Biochemist: The target is a Streptomycetaceae transposase, possibly just one domain of it: MRCVIARFPFDLTKSGVLESMKGVKPEPVTGEFVIIGRRHYPVKQVGQVITRQDRRDFSAGEVLRAMSRLGFTCRALPEVAPARVESPLQRASAMLGTPLSV

The starting binder is an antibody Fv: VH: QVQLVQSGAEVKKPGASVKVSCKASGYTFTDYAMNWVRQAPGQGLEWMGDIPIAIGVTQYDKKFQGRVTMTRDTSISTAYMELSRLRSDDTAVYYCARSDMNGDDEGKIDVWGQGTTVTVSS VL: DIQMTQSPSFLSASVGDRVTITCRASQGIGDELAWYQQKPEKAPKRLIYAASNLESGVPSRFSGSGSGTEFTLTISSLQPEDFATYYCQQDLDYPVTFGQGTKLEIK

Backbone model:
């Protein structure tokens, strides 16, 4: 499947995405996620792995559309799910820009 | 040591429901998914579905969609499988089996419970 | 769905024989295949994971090989305790599927 993510064209296949995600440890899920190879990955993690782009350079929506069109299951945690609130990145950001070196 | 201990045998009538429990010990329950696999007498293994423990988002084989519910209670390290509208061809041994959600063993079933016999008869 | 086909379905062999069981996937699954042993009235026990990795505590006479669509389980010198049914299983994608099983009897 031909698609554009982060303004770059990608020719994605289900088997190619499965291969790219092999051995990738899922980050904590806080919102939207994709089920790949029987694991649950945050959408932005999937985007970063398959495109090698900074997470700021693409949207979750771009990745969700591509993954859904390839036949992967995409879901979001319910609003009451605790993992959404306590991601390591969100905790670090709550320190008002404090460096993550602590 | 890793152990999965299932609830005891059940005898049910057609149309009833059964809920099988699977208590885990010896590992971090939330790092794994729990799979449910059944085996009818003299038959092979049939995967029914799984529940990743940390996030609770289930996947069911299409054959069981609408009749099966998989849940867990992390406070007691226990997973559950409930099958409703039982038929005689649901007679089987039901196994829980964990699969790794981390590392190189990703998604791979490695440890099985002892099995729970469910007999569905008039 | 990914279909897994084992051959043979039934196998009779003598102690000391080399035994080979074949598993074929309906599409490429890389190395995402496991082998299980099941003895009568017992839960399955994993022997091999990721096509070729021997599980801790499993005798070295067991080995696995293959990738893609064709895989083999080999027992290099059959022992009496190896009388069991053997299953292959893919876990690349949902639904998880098993081969139909190979029943190994010792003659």
């Amino acid at each position: 499947m031909r698609c554009v993510i982060a303004r770059f064209p990608f020719d994605l296949t289900k088997s190619g995405v499965l291969e790219s995600m092999k051995g990738v440890k899922p980050e904590p899920v806080t919102g939207e996620f994709v089920i790949i190879g029987r694991r649950h990955y945050p959408v932005k993690q999937v985007g970063q792995v398959i495109t090698r782009q900074d997470r700021r350079d693409f949207s979750a929506g771009e990745v969700l559309r591509a993954m859904s069109r390839l036949g992967f299951t995409c879901r979001a945690l319910p609003e009451v799910a605790p993992a959404r609130v306590e991601s390591p990145l969100q905790r670090a950001s709550a320190m008002l820009g404090t460096p993550l070196s602590v | 040591q890793v152990q999965l201990v299932q609830s005891g045998a059940e005898v049910k009538k057609p149309g009833a429901s059964v809920k099988v429990s699977c208590k885990a010990s010896g590992y971090t329950f939330t790092d794994y998914a729990m799979n449910w696999v059944r085996q009818a007498p003299g038959q092979g293994l049939e995967w029914m579905g799984d529940i990743p423990i940390a996030i609770g988002v289930t996947q069911y084989d299409k054959k069981f969609q609408g009749r099966v519910t998989m849940t867990r209670d992390t406070s007691i390290s226990t997973a559950y499988m409930e099958l409703s509208r039982l038929r005689s061809d649901d007679t089987a041994v039901y196994y829980c089996a964990r699969s790794d959600m981390n590392g190189d063993d990703e998604g791979k079933i490695d440890v099985w419970g002892q099995g729970t016999t469910v007999t569905v008869s008039s | 769905d990914i279909q897994m086909t084992q051959s043979p379905s039934f196998l009779s062999a003598s102690v000391g024989d080399r035994v080979t069981i074949t598993c074929r996937a309906s599409q490429g699954i890389g190395d995402e295949l496991a082998w299980y042993q099941q003895k009568p009235e017992k839960a399955p026990k994993r022997l091999i994971y990721a096509a070729s990795n021997l599980e801790s505590g499993v005798p070295s006479r067991f080995s696995g090989s293959g990738s893609g669509t064709e895989f083999t389980l080999t027992i290099s010198s059959l022992q009496p305790e190896d009388f069991a049914t053997y299953y292959c299983q893919q876990d690349l994608d949902y639904p998880v599927t098993f081969g139909q099983g190979t029943k190994l009897e010792i003659k």

Where does it sit?

Structural biologist: On a patch of helix, strand and loop that mixes basic residues, including Lys14, Lys22, Arg38 and Arg39, with hydrophobic Leu18, Phe33 and Ile35. Binder residues carry VH or VL, target residues have no prefix, and numbering is sequential along each chain. All structures and outcomes here are computed, not measured.

Biochemist: VH Ile55 in CDR-H2 rests against Phe33, His40 and Leu77, and VL Asp91 in CDR-L3 against Arg38. Would VH I55F with VL D91E give me a better binder?

Structural biologist: No, a predicted equivalent. Phenylalanine keeps the same partners, while glutamate only grazes Gly37 and Arg38. The extra size apparently adds nothing.

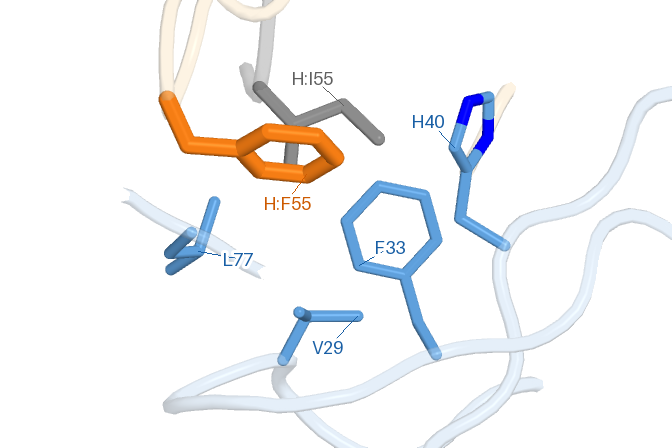
VH I55F, with the old side chain gray, the new one orange, and target Val29, Phe33, His40 and Leu77 blue. Only one of the repeated predictions is pictured each time, with dashes for its possible hydrogen bonds; a bond that most other predictions lack is treated as absent in the text.

Biochemist: VL Tyr94 lies against Ile35 and Arg38. Does VL Y94W bind more tightly or more loosely?

Structural biologist: Neither; it is modelled to bind about as well. Tryptophan makes no lasting contact, but VH Gln59 gains a hydrogen bond to Thr73, which may compensate.

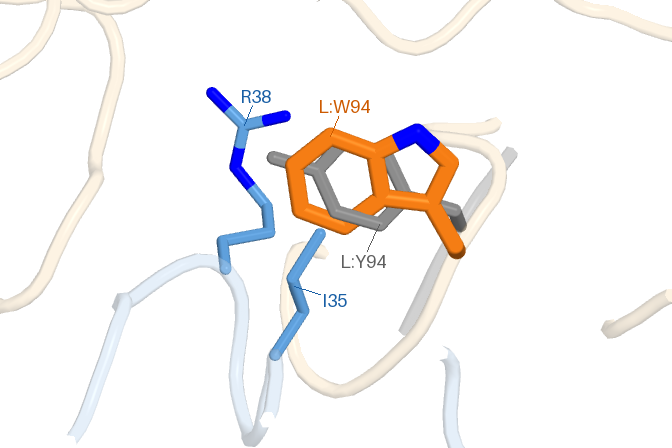
VL Y94W beside target Ile35 and Arg38.

Biochemist: VH Gln59 in CDR-H2 contacts Ile35. Does VH Q59L gain or lose affinity?

Structural biologist: Predicted affinity is essentially unchanged. Leucine only brushes Ile35, so its hydrophobicity probably goes unused.

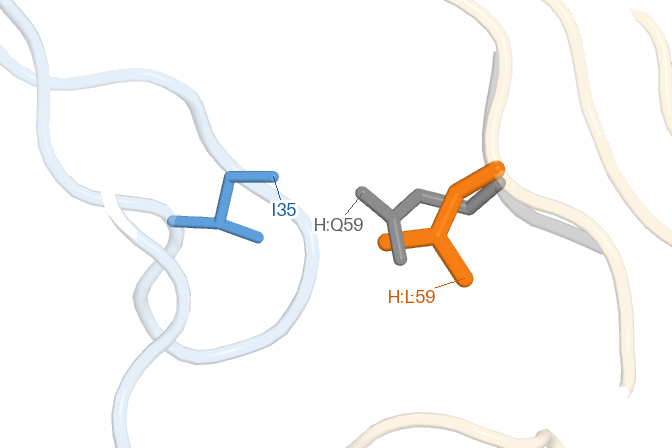
VH Q59L near target Ile35, with the old binder laid onto the new pose.

Biochemist: Back to VL Tyr94, against Ile35 and Arg38. Would ordering VL Y94R give me a better binder?

Structural biologist: No, a worse one is predicted, and it cannot be placed reliably. Since tryptophan gives up those contacts harmlessly, I suspect the positive charge near Arg38.

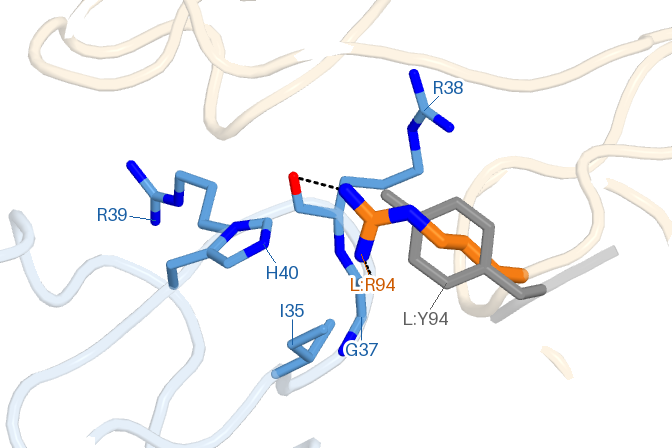
VL Y94R with target Ile35, Gly37, Arg38, Arg39 and His40.

Biochemist: Does VH I55Y, replacing the isoleucine on Phe33, His40 and Leu77, tighten or loosen binding?

Structural biologist: Neither, by prediction, so the starting design remains the current lead. Tyrosine keeps only Leu77, and VH Pro52 leaves His40. Meanwhile VH Val57 reaches Leu77 and Pro78, and VH Gln59 hydrogen-bonds to Arg75, plausibly an even trade.

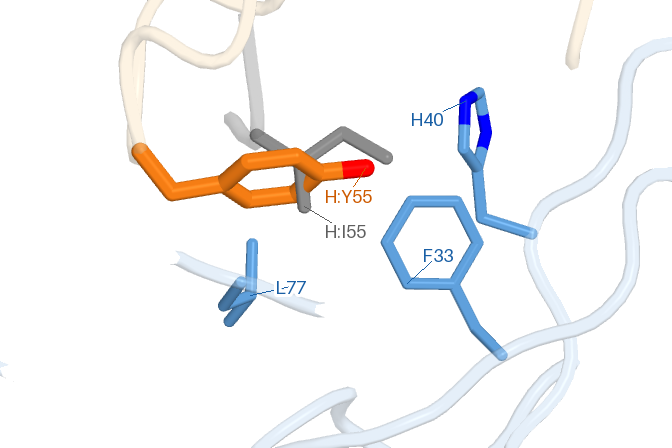
VH I55Y with target Phe33, His40 and Leu77.

Biochemist: VH Ile109 in CDR-H3 has no persistent target contact. Does VH I109T gain or lose affinity?

Structural biologist: It gains predicted affinity and becomes the current lead. Threonine has no persistent contact either, so the contacts don't explain the improvement.

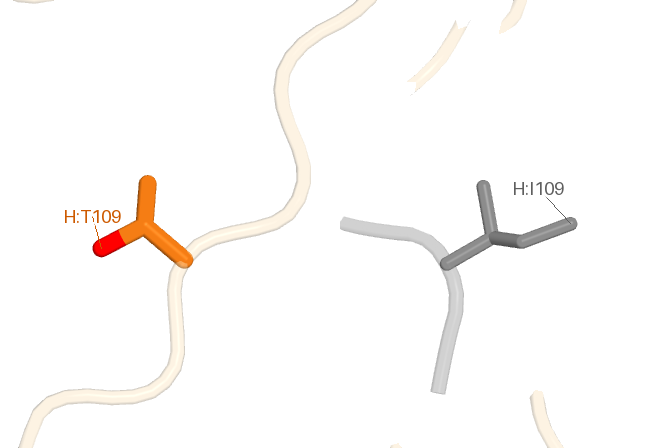
VH I109T, with the old binder laid onto the new pose and no target residue close enough to draw.

Biochemist: VH Met101 in CDR-H3 now skims Pro26, Arg39 and His40, and VL Asp93 forms a salt bridge with Lys14. Would VH M101Q plus VL D93E be an improvement?

Structural biologist: Yes, a better binder is predicted, and both substitutions carry forward. Glutamine hydrogen-bonds to the Arg38 backbone, while glutamate preserves the Lys14 bridge. Exchanging glancing contacts for a directed bond may help, though neither substitution is tested alone.

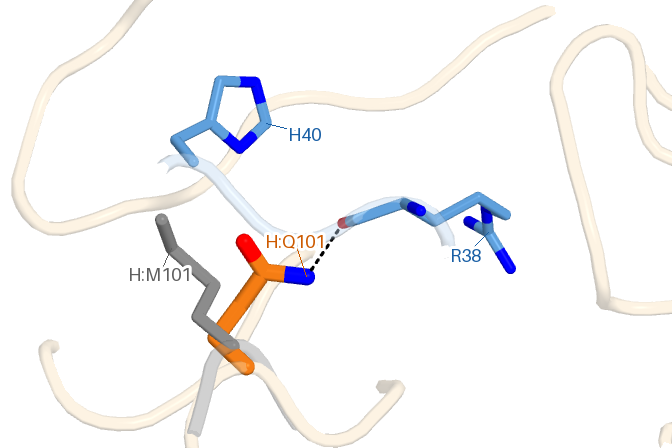
VH M101Q beside target Arg38 and His40.

Biochemist: VH Asn102 leans on Lys25, and VL Leu92 on Leu18. Is VH N102E with VL L92S tighter or looser than the current lead?

Structural biologist: Looser, in the model. Glutamate touches Lys25 without forming a salt bridge, and serine leaves Leu18, just grazing Gly37 and Arg38. Lost hydrophobic packing is a plausible cause, but either substitution could contribute.

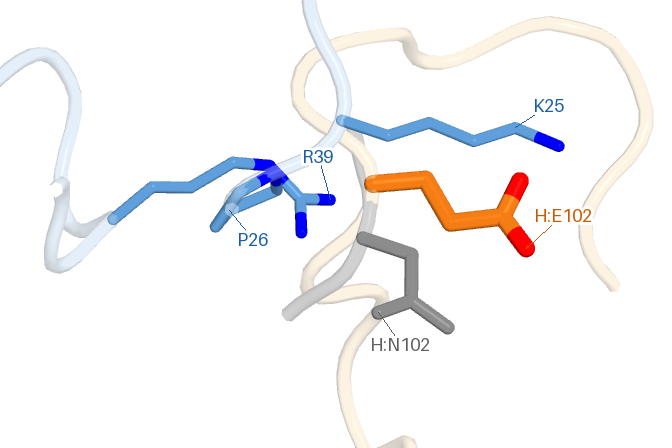
VH N102E with target Lys25, Pro26 and Arg39.

Biochemist: VH Asn35 in CDR-H1 hydrogen-bonds to Arg38, and VH Val57 sits against Phe33. What happens to affinity with VH N35P and VH V57I?

Structural biologist: Predicted affinity falls sharply. Isoleucine keeps Phe33, but proline has no stable contact, the binder shifts, and VH Thr58 loses its backbone hydrogen bond to Arg75. Proline lacks asparagine's amide and restricts the backbone, making it a suspect, though the pairing prevents a verdict.

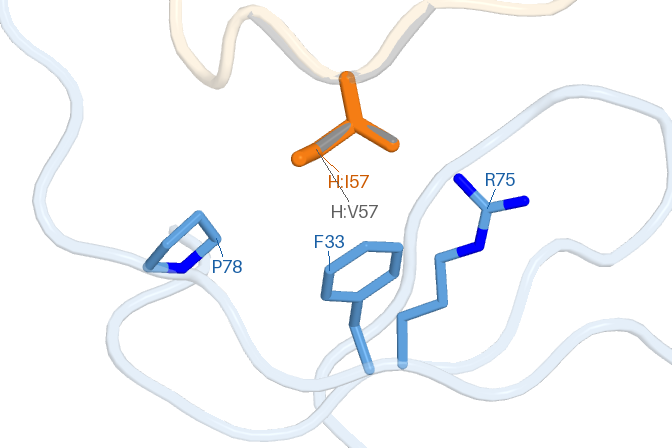
VH V57I near target Phe33, Arg75 and Pro78, with the old binder laid onto the new pose.

Biochemist: VH Asp50 in CDR-H2 forms a salt bridge with Arg38, as VL Glu93 does with Lys14. Would VH D50L with VL E93Q give me a better binder?

Structural biologist: No, a far worse one is predicted, with no trustworthy pose to read contacts from. Both substitutions remove a negative charge facing a basic residue, which probably matters, but I cannot divide the cost between them.

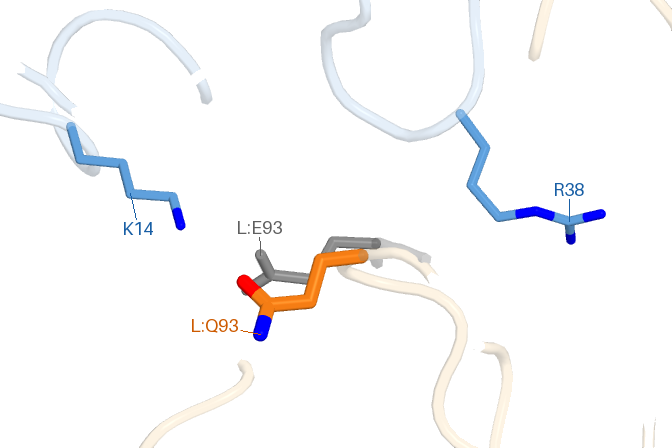
VL E93Q near target Lys14 and Arg38, with the variant laid onto the earlier design's pose.

Biochemist: VH Val57 touches Phe33, and VH Gln101 bonds to the Arg38 backbone. Does VH V57I with VH Q101G bind more tightly or more loosely?

Structural biologist: More loosely, by prediction. Isoleucine contacts Phe33 and Leu77, glycine scarcely reaches Pro26, and the VH Thr58 bond to Arg75 disappears. Losing glutamine's hydrogen bond may hurt, but both candidates containing VH V57I fare worse, so it isn't cleared.

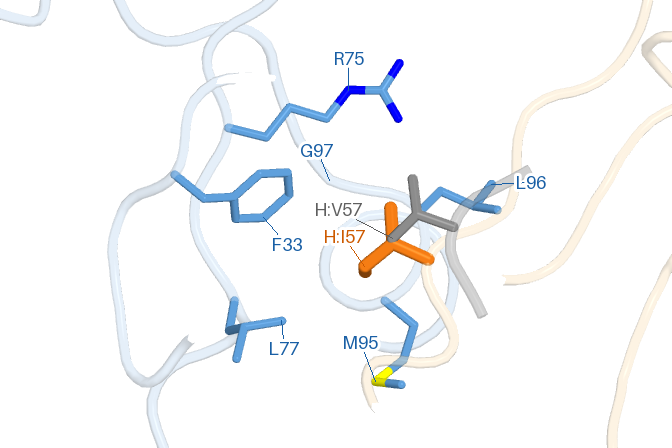
VH V57I with target residues including Phe33, Arg75 and Leu77.

Biochemist: VH Gly103 in CDR-H3 lightly brushes Gly23 and Arg39. Does VH G103L gain or lose affinity?

Structural biologist: Neither; computed affinity holds level, and the current lead stays. Leucine settles against Gly23, Val24 and Arg39, and VL Glu32 gains a salt bridge with Lys22. Loss of the VH Thr58 bond to Arg75 may offset those gains.

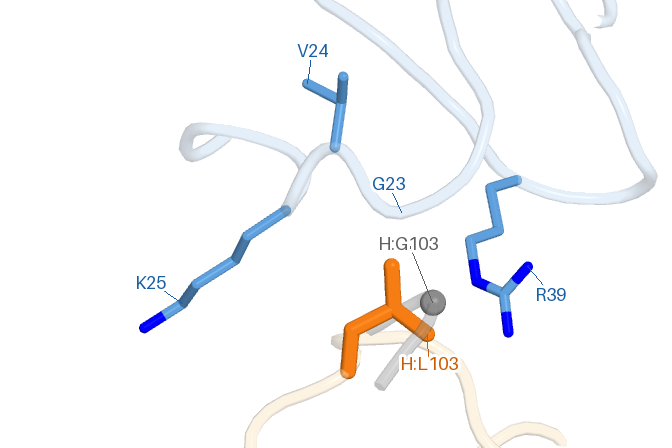
VH G103L with target Gly23, Val24, Lys25 and Arg39.

Biochemist: VH Gln101 bonds to the backbone of Arg38, while VL Asp91 lies against that arginine and pairs with its charge. Would VH Q101L with VL D91A be better?

Structural biologist: No, it is expected to bind worse. Leucine only skims Pro26, Arg38 and Arg39, alanine touches Arg38 without the salt bridge, and VH Thr58 loses its bond to Arg75. Arg38 seems to prefer polar partners, although the two effects aren't separated.

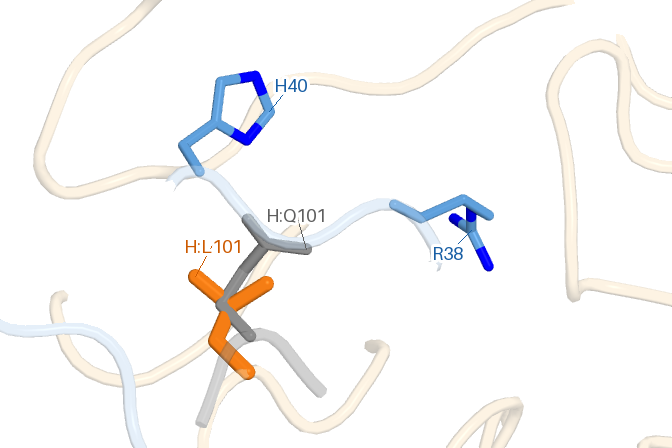
VH Q101L beside target Arg38 and His40.

Biochemist: Take that same glutamine on the Arg38 backbone. Is VH Q101E alone tighter or looser?

Structural biologist: It is modelled to bind about as well, so glutamine stays. Glutamate hydrogen-bonds to the backbone and side chain of His40, and VH Asp100 gains a salt bridge with Arg39, while VL Asp91 loses its packing against Arg38. One polar network apparently replaces another.

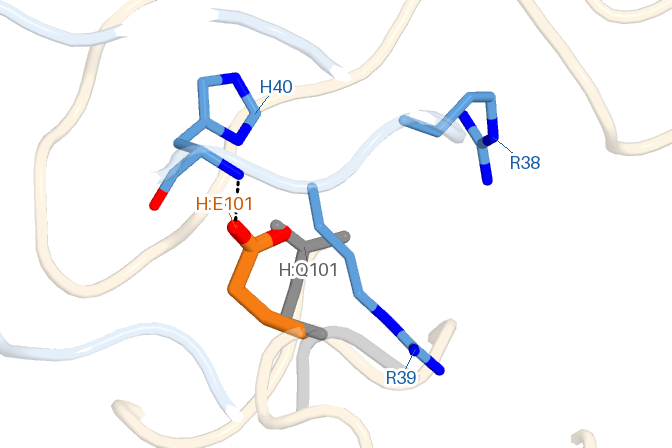
VH Q101E with target Arg38, Arg39 and His40.

Biochemist: VL Leu92 rests on Leu18. Does VL L92W gain or lose affinity?

Structural biologist: It loses predicted affinity. Tryptophan contacts Ser15 as well as Leu18, but the pose moves, suggesting that the ring is too bulky to fit against this helix without displacing the binder.

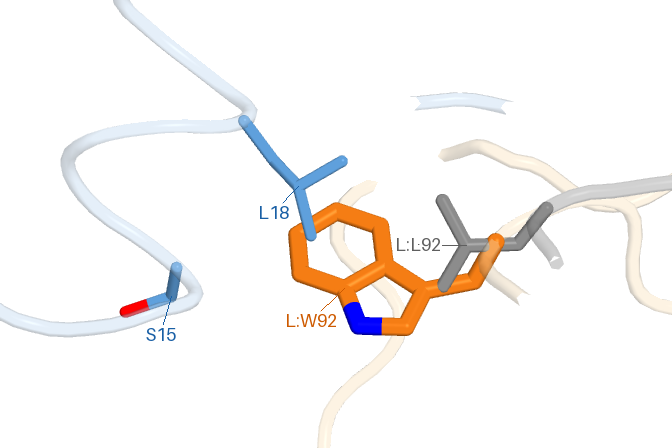
VL L92W beside target Ser15 and Leu18.

Biochemist: VH Gly103 still just grazes Gly23 and Arg39. Would ordering VH G103Y give me a better binder than I have now?

Structural biologist: Yes, by prediction, and it becomes the current lead. Tyrosine lies against Gly23, Val24 and Arg39, hydrogen-bonding to the Gly23 backbone and to Arg39. That arginine also gains a salt bridge with VH Asp100 and a backbone hydrogen bond with VH Gln101, while VL Glu32 pairs with Lys22. Leucine offers similar packing without benefit, so the added hydrogen bonds probably make the difference.

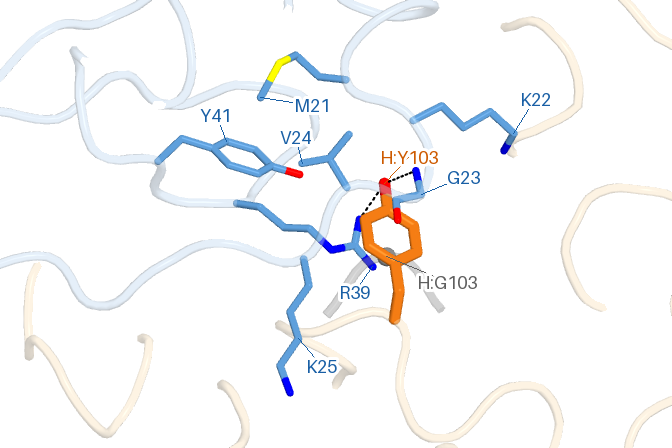
VH G103Y with target residues including Lys22, Gly23, Val24 and Arg39.

Biochemist: Which candidate is best overall?

Structural biologist: That one, carrying VH M101Q, VH G103Y, VH I109T and VL D93E. It is predicted to bind far better than the starting design, with a confidently modelled interface: VH: QVQLVQSGAEVKKPGASVKVSCKASGYTFTDYAMNWVRQAPGQGLEWMGDIPIAIGVTQYDKKFQGRVTMTRDTSISTAYMELSRLRSDDTAVYYCARSDQNYDDEGKTDVWGQGTTVTVSS VL: DIQMTQSPSFLSASVGDRVTITCRASQGIGDELAWYQQKPEKAPKRLIYAASNLESGVPSRFSGSGSGTEFTLTISSLQPEDFATYYCQQDLEYPVTFGQGTKLEIK

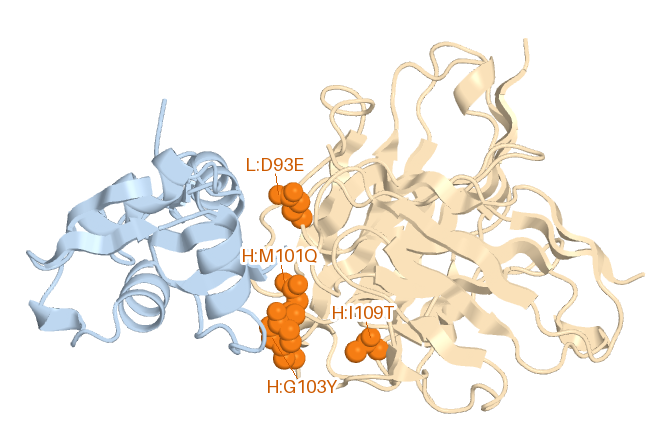
The final complex, with the target pale blue, the binder pale orange and the substituted side chains as orange spheres.

Biochemist: So what does this target want from a binder?

Structural biologist: The predictions favor acidic and hydrogen-bonding partners for its basic residues. Arg38 appears central, held by VH Asn35, VH Asp50 and VL Asp91. Around it, VL Glu93 pairs with Lys14, VL Asp31 and VL Glu32 with Lys22, VH Asp104 with Lys25, and VH Asp100 with Arg39.

In CDR-H3, they favor glutamine or glutamate at VH 101, tyrosine's combination of ring and hydroxyl at VH 103 and, for unclear reasons, threonine at VH 109. A medium-sized hydrophobic residue, leucine, suits VL 92. VH 55 tolerates aromatics, VH 59 leucine and VL 94 tryptophan, all without gain.

They disfavor arginine at VL 94 and tryptophan at VL 92. Judging from paired substitutions only, they also argue against proline at VH 35 and against removing the polar partners of Arg38 and Lys14.